# Reading a Binding Site Edit by Edit

A tryptophan sits in the middle of this site, with two methionines and a leucine as its greasy neighbors. It belongs to a DNA-binding helix-turn-helix protein from Peptostreptococcaceae, and the binder is a 66-residue miniprotein. Every structure and every binding effect described here is computed, not measured.

Target sequence: MLGERIRNFRKNKSITLQQLSDETGLSIGYISQIERNLVDPSLSSLRKISKSLDIPTYLLMETEKYSDDLTTKSGDVIMMKQPNSTVEYHLLTPMPNETFIPKSLAIKFFLDPKSCDGDFPVIHESEEIVMLEKGEVIIHLPDEDIKLSVGDTTIIKSNIPHIIENLTDDIAIGLSIFTPAIWKFPFSK

Starting binder: DEYILRVAFARDGNGDIKYVFVFRFEQDGDVLRLPSITPYPAEDLDLPPDFSDDDLEEFVRRFLRR

Structure prediction before any mutation:
């Protein structure tokens, strides 16, 4: 990431490796290794490179921000829905990748009036925290029903059958947090 | 040991499909067990353009059958 940013800034300004080497005092080989992410530059070397490229050093470091892979901005939310479903989900936690696999999955659900979140009660290994933001829902468990109003939170224990129903004329909006995350992906097995 | 396959499409703010999520439910009497949800990046599936969600679901189901 950092190496690609350095190379991109250098090429966009039509600066050769030789020119960057001459101005920074760093060898062509060292700069080339940095650009290919084969070596981590010292802060001193990074400052020399950014000065030669006439950019603030933080612009080179911006791709290493903690939040870039971990924050879901409202404009970037992924909206998940089955065809013809009465429930839509917004993914709040990031999708897993090679560098980070979230242990929890958080979604916001939008459950249509007079509908259920599925055709049958569902069991999953994950504990599920449910918090209601708008409307009301009834969570049907084997031996009881739990009504949630705005601001209420409950937890559904592992492997307890449940189905969530909106009996009202208004949309129900809430959050569900699953632990562990229920994803199956290639590098987790 | 029967399962029910459900497919969900995950879209960005432009309406472009970024992932296809596959739910493999295992029937356990009157309830469905969900062991996991499998995400497939859309680029891995070569989804046909301009298909309806119902047609895309059938396409994905055929892909998953190999």

Residues are numbered along each chain. The tryptophan is W183, and its neighbors are M80, L91 and M95. Nearby lie a loop containing D76, the proline P83, and a strand edge around I123. The starting binder lays F21, Y19 and P39 against the tryptophan's neighborhood, and is the first current lead.

## 1. D12L with T38W

Compare the D12L, T38W mutant with the current lead: which is predicted to bind the target more tightly?

Neither; they look equivalent, so the lead stays. In the lead, D12 lies in a loop and only grazes the target's V77, I78 and M79, while T38, on the binder's fourth strand, just reaches K184. L12 still makes only light contact, and W38 now rests against K184. Perhaps a lysine, being charged, offers a large aromatic ring too little greasy surface to reward it.

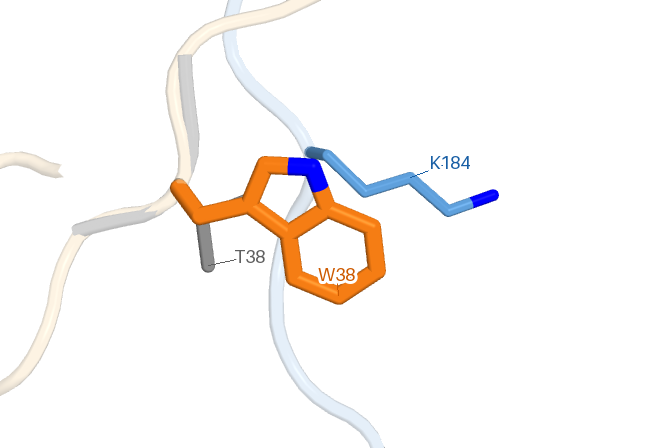
Close-up of T38W at the target's K184, with the old side chain gray, the new one orange and the target residue blue. The close-ups each come from a single predicted structure, whose polar contacts are dashed; the text follows the consensus of the predictions, so the two can differ.

## 2. G13R with F21I

Gain, loss or no change in predicted binding from G13R plus F21I?

Gain, and this mutant becomes the lead. F21, on the second strand, covers the target's M80, L91, M95 and W183; I21 keeps only M80. R13, in the loop, lightly meets G75, D76, V77 and M79. The smaller contact at 21 doesn't explain a gain, so the likelier help is arginine's positive charge near the acidic D76. The edits came together, so that stays an inference.

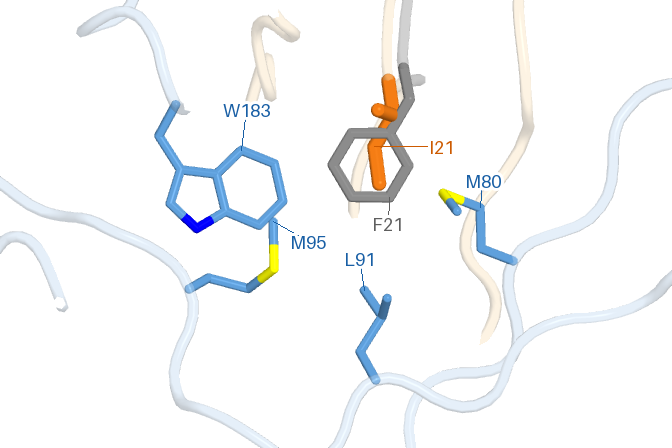
Close-up of F21I, with the target's M80, L91, M95 and W183 drawn.

## 3. A10L, R11K, L34Y and D54S

How is predicted binding affected by changing A10L, R11K, L34Y and D54S together?

Negatively, and by a large margin; the lead stays. L10 adds I78 to A10's contact with M80, K11 keeps the backbone hydrogen bond to M79, and S54 stays as lightly placed near N84 as D54 was. Position 34 changes most: L34 bonds through its backbone to I123 and leans on I182, whereas Y34 loses both and meets V122 and H124. The lost backbone bond may contribute, but no single edit can be blamed.

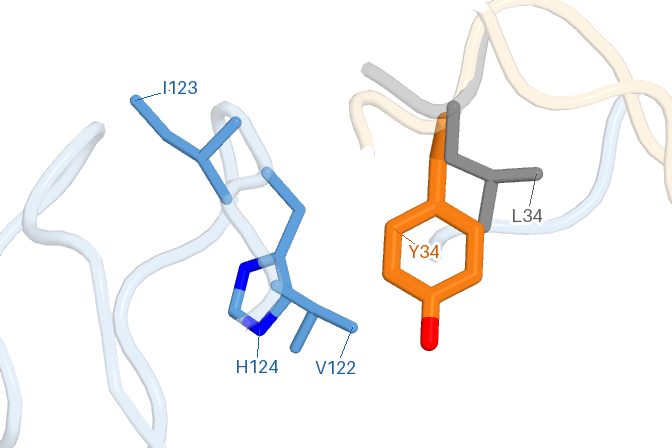
Close-up of L34Y, the old binder laid onto the new pose, with the target's V122, I123 and H124 drawn.

## 4. L32G with S36D

Compare the L32G, S36D mutant with the current lead: which is predicted to bind more tightly?

Neither; the two come out level, and the lead stays. L32, on the third strand, covers F120 and holds P121 and I123 through its backbone. G32 has no side chain to cover F120 but keeps both backbone bonds. D36, like S36, sits lightly by K184. The binder's I4 and F25 now contact F120, which may make up for the missing leucine.

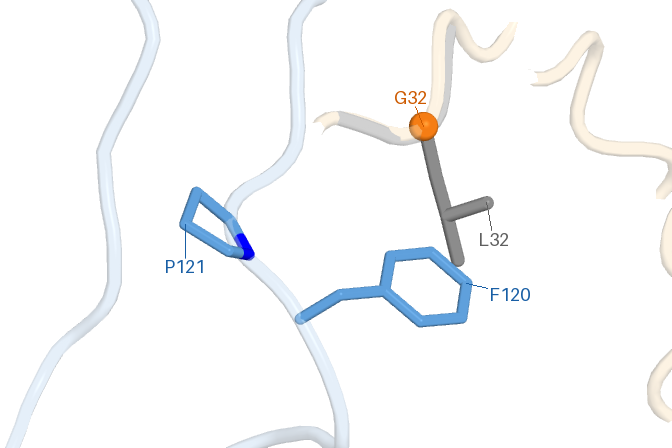
Close-up of L32G, with the target's F120 and P121 drawn.

## 5. R11H with D44L

Gain, loss or no change in predicted binding from R11H plus D44L?

Loss, so the lead stays. H11, on the first strand, keeps R11's backbone bond to M79 and adds side-chain contact with that methionine. D44 has no steady partner, while L44 finds the target's Y58 and M61. On paper both positions gain contacts, so the contacts don't explain the loss.

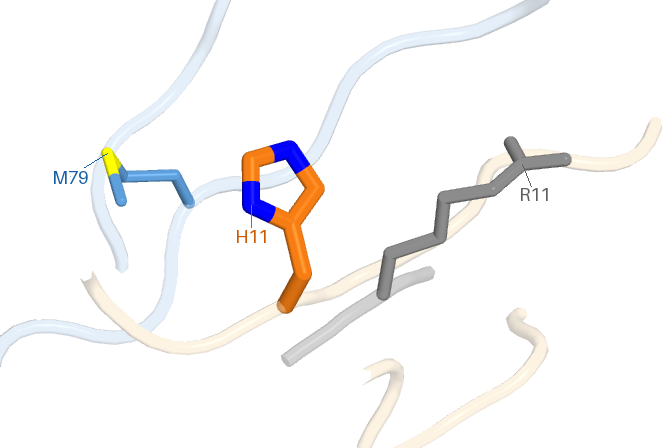
Close-up of R11H, with the target's M79 drawn.

## 6. D12K with D54H

How is predicted binding affected by D12K and D54H?

It isn't, really; the lead stays. K12 reverses the charge of D12 but still only grazes I78 and M79. On the first helix, H54 gives up D54's faint contact with N84. The binder's R13 gains a side-chain hydrogen bond to the backbone of S74. A likely reading is that position 12 faces uncharged residues, so its own charge matters little.

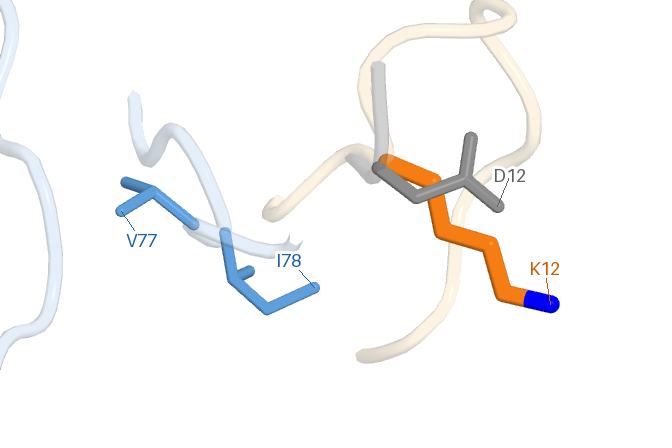
Close-up of D12K, with the target's V77 and I78 drawn.

## 7. R13K with F23M

Compare the R13K, F23M mutant with the current lead: which is expected to bind more tightly?

Neither; the prediction is a tie, and the lead stays. K13 forms a salt bridge with D76, where R13 made only light contacts. On the second strand, M23 swaps F23's contact with M80 for one with Q82, and the binder's R6 lets go of Q82. Both side chains at 13 are positive, which may be why either one serves beside D76.

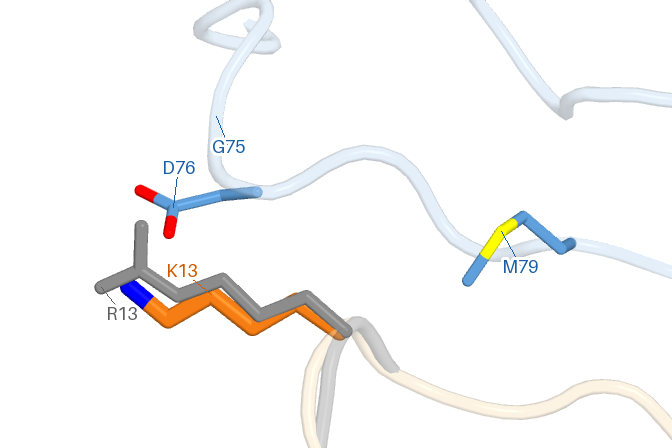
Close-up of R13K, with the target's G75, D76 and M79 drawn.

## 8. Y19S with S36V

Gain, loss or no change in predicted binding from Y19S plus S36V?

Loss; the lead stays. Y19, on the second strand, lies against M95, and S19 hardly reaches it. V36 does gain contact with K184, but the binder's A10 and K18 lose M80 and I78. Serine is small and polar, probably a poor substitute for an aromatic ring beside a methionine, though the paired edit leaves this unproven.

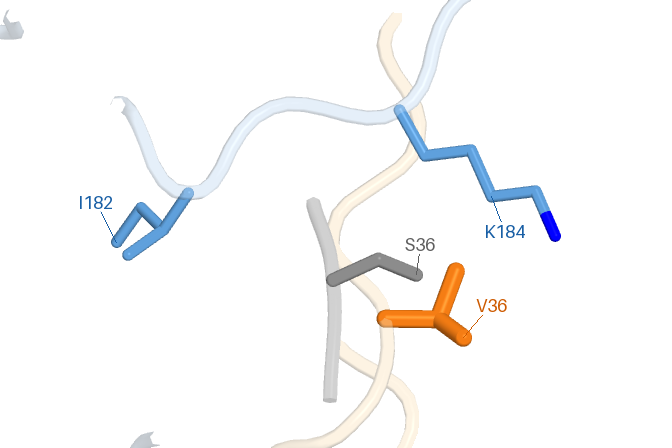
Close-up of S36V, with the target's I182 and K184 drawn.

## 9. V7A, R13F, L34F and D54N

How is predicted binding affected by V7A, R13F, L34F and D54N together?

Negatively; the lead stays. A7 and N54 keep the faint contacts of V7 and D54. F34 retains the backbone bond to I123 and the contact with I182, and adds V122 and H124. F13 settles on S74, G75 and M79, but it has no positive charge to offer D76, a plausible cost. The binder's R6, F9 and A10 also lose contacts, so the blame can't be pinned on one edit.

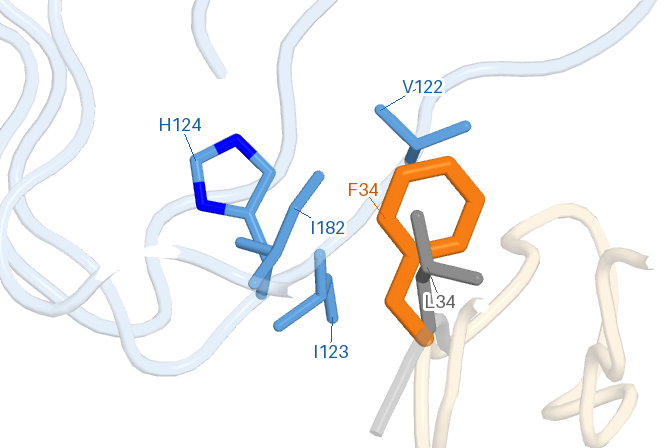
Close-up of L34F, with the target's V122, I123, H124 and I182 drawn.

## 10. A10G with I21F

Compare the A10G, I21F mutant with the current lead: which is predicted to bind more tightly?

The A10G, I21F mutant, which becomes the lead. I21 reaches only M80; F21 covers I78, M80, L91, M95 and W183. G10, on the first strand, merely grazes M80, where A10 had firmer contact. A large aromatic ring probably suits this greasy cluster. Isoleucine entered in a winning pair, but alongside G13R, which could have masked its cost.

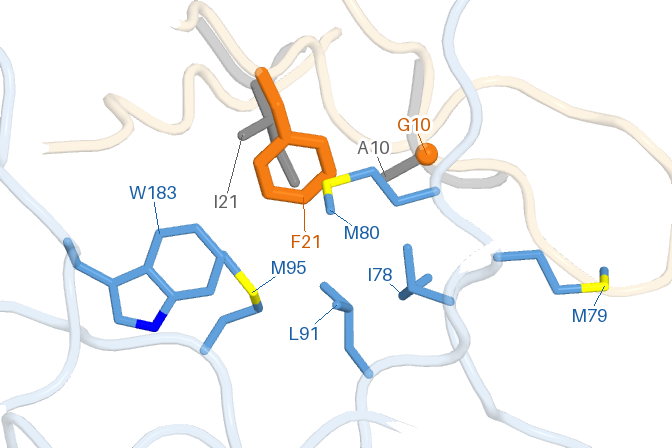
Close-up of I21F and A10G, with the target's I78, M79, M80, L91, M95 and W183 drawn.

## 11. I37T, P39I, P41H and E57A

Gain, loss or no change in predicted binding from I37T, P39I, P41H and E57A?

Gain, and this mutant takes over as the lead. T37, on the fourth strand, keeps I37's contact with W183 but loses I182 and the backbone bonds to I182 and K184. I39 holds P39's partners, M95 and W183, and adds P96. H41 has no steady contact, like P41, and A57 stays as slight a neighbor of P83 as E57. D54 gains a hydrogen bond to N84. Greasy I39 among greasy partners is a reasonable source of the gain, but the four edits aren't separated.

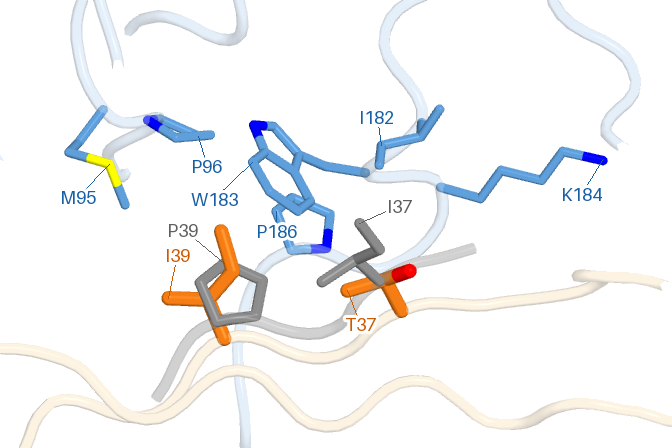
Close-up of P39I and I37T, with the target's M95, P96, I182, W183, K184 and P186 drawn.

## 12. V7I with E43A

How is predicted binding affected by V7I and E43A?

It isn't, really; the lead stays. I7, on the first strand, skims Q82 and P83 just as V7 does. A43, in a loop where E43 has no steady partner, gains a backbone hydrogen bond to the target's R47 and contact with M61. The contacts don't show why these additions bring no predicted benefit.

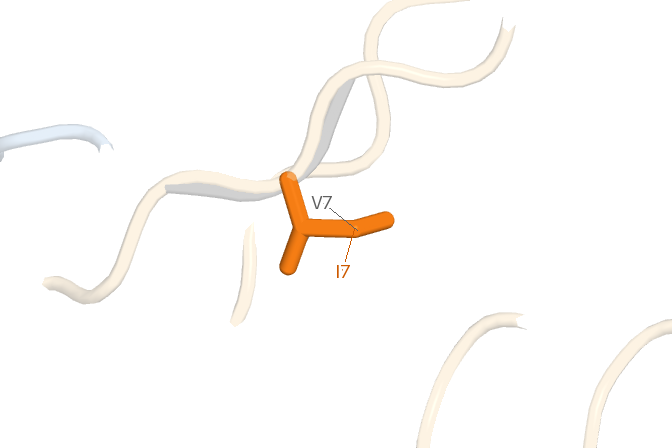
Close-up of V7I, the old binder laid onto the new pose, with no target residue close enough to be drawn.

## 13. R6M, A8S, F21Y and D54E

Compare the R6M, A8S, F21Y, D54E mutant with the current lead: which is predicted to bind more tightly?

The current lead does, and it stays. Yet all four positions keep their partners: M6 meets Q82, S8 meets M80 and Q82, Y21 covers M80, L91, M95 and W183, and E54 bonds to N84. The contacts therefore don't explain the loss. One possibility is that the hydroxyl of tyrosine, being polar, sits less comfortably in the greasy cluster than plain phenylalanine.

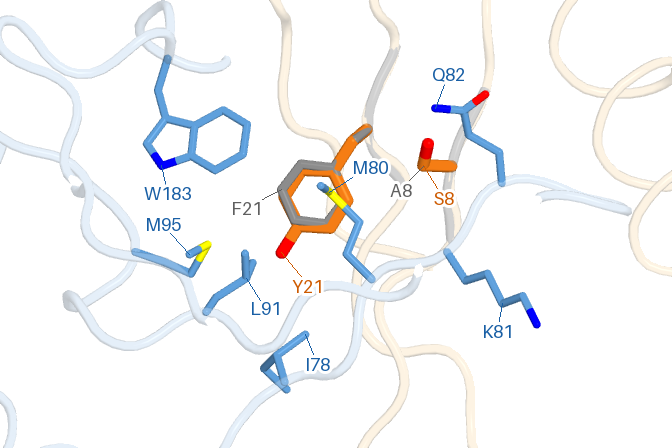
Close-up of F21Y and A8S, the old binder laid onto the new pose, with the target's I78, M80, K81, Q82, L91, M95 and W183 drawn.

## 14. F9Y, P35D, T38K and I39A

Gain, loss or no change in predicted binding from F9Y, P35D, T38K and I39A?

Loss; the lead stays. Y9 keeps F9's backbone bond to K81 and its contact with P83, D35 is as unattached as P35, and K38 only brushes S188. A39 gives up M95, P96 and W183, finding F187 and a backbone bond to S188 instead. Alanine is probably too small to replace isoleucine here, although the other edits may share the cost.

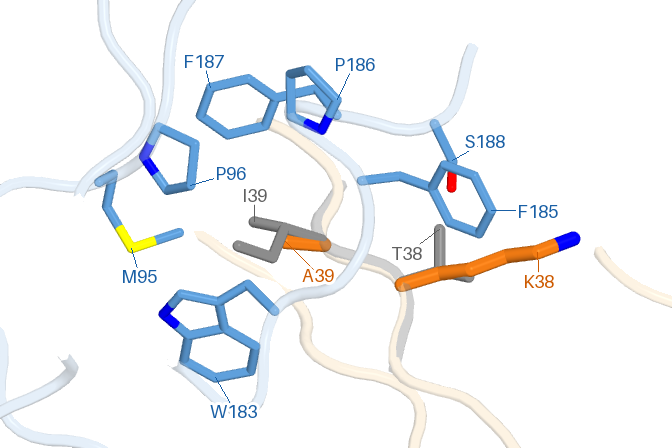
Close-up of I39A and T38K, with the target's M95, P96, W183, F185, P186, F187 and S188 drawn.

## 15. A8G, D12N, P35Q and D54Q

How is predicted binding affected by A8G, D12N, P35Q and D54Q?

It isn't, really; the lead stays. G8, on the first strand, only grazes M80 and Q82, where A8 had firmer contact. N12 keeps D12's faint contacts, Q35 comes lightly near K184, and Q54 preserves the hydrogen bond to N84. Alanine's side chain is already tiny, so removing it probably costs little.

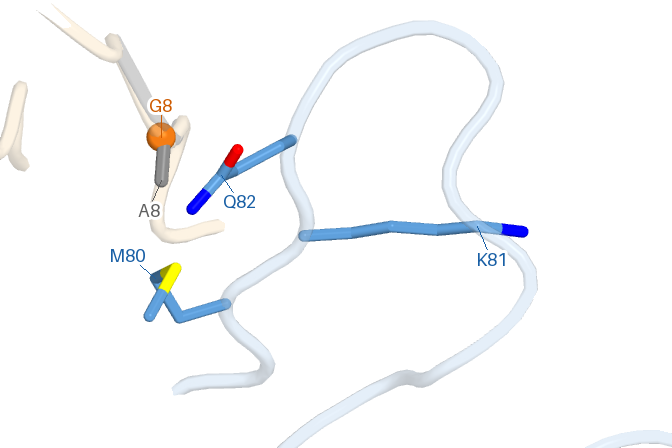
Close-up of A8G, with the target's M80, K81 and Q82 drawn.

## The best design

The overall best is the mutant carrying I37T, P39I, P41H and E57A on top of the earlier G13R and A10G, with phenylalanine back at 21. It is predicted to bind far better than the starting design.

Final binder: DEYILRVAFGRDRNGDIKYVFVFRFEQDGDVLRLPSTTIYHAEDLDLPPDFSDDDLAEFVRRFLRR

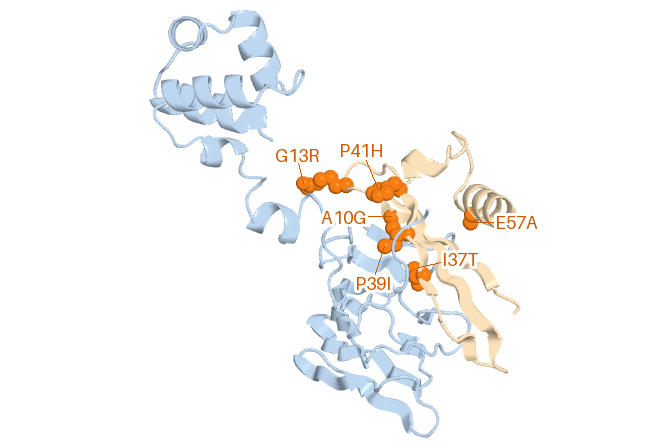
The whole final complex, with the target pale blue, the binder pale orange, and side chains that differ from the start as orange spheres.

## What this target wants from a binder

The predictions favor a greasy center. Position 21 seems to want phenylalanine over M80, L91, M95 and W183, and position 39 a branched greasy side chain such as isoleucine against M95, P96 and W183. Position 19 appears to want an aromatic ring near M95. Serine at 19, tyrosine at 21 and alanine at 39 all appear in losing mutants, though always with other edits.

Near D76, position 13 favors a positive charge: arginine and lysine come out level, while phenylalanine belongs to a losing set. Along the strand edges, the backbone bonds to M79, K81, P121 and I123 recur in the best design. They aren't sufficient, since several losing mutants keep them. At 32 the backbone seems to matter more than the side chain. Leucine is the safer choice at 34, and arginine at 11, because their replacements appear only in losing sets.

Position 12 tolerates leucine, lysine or asparagine, so it is a poor place to seek gains. Above all, avoid shrinking or adding polarity to the side chains around W183, and don't assume that an extra contact means tighter predicted binding.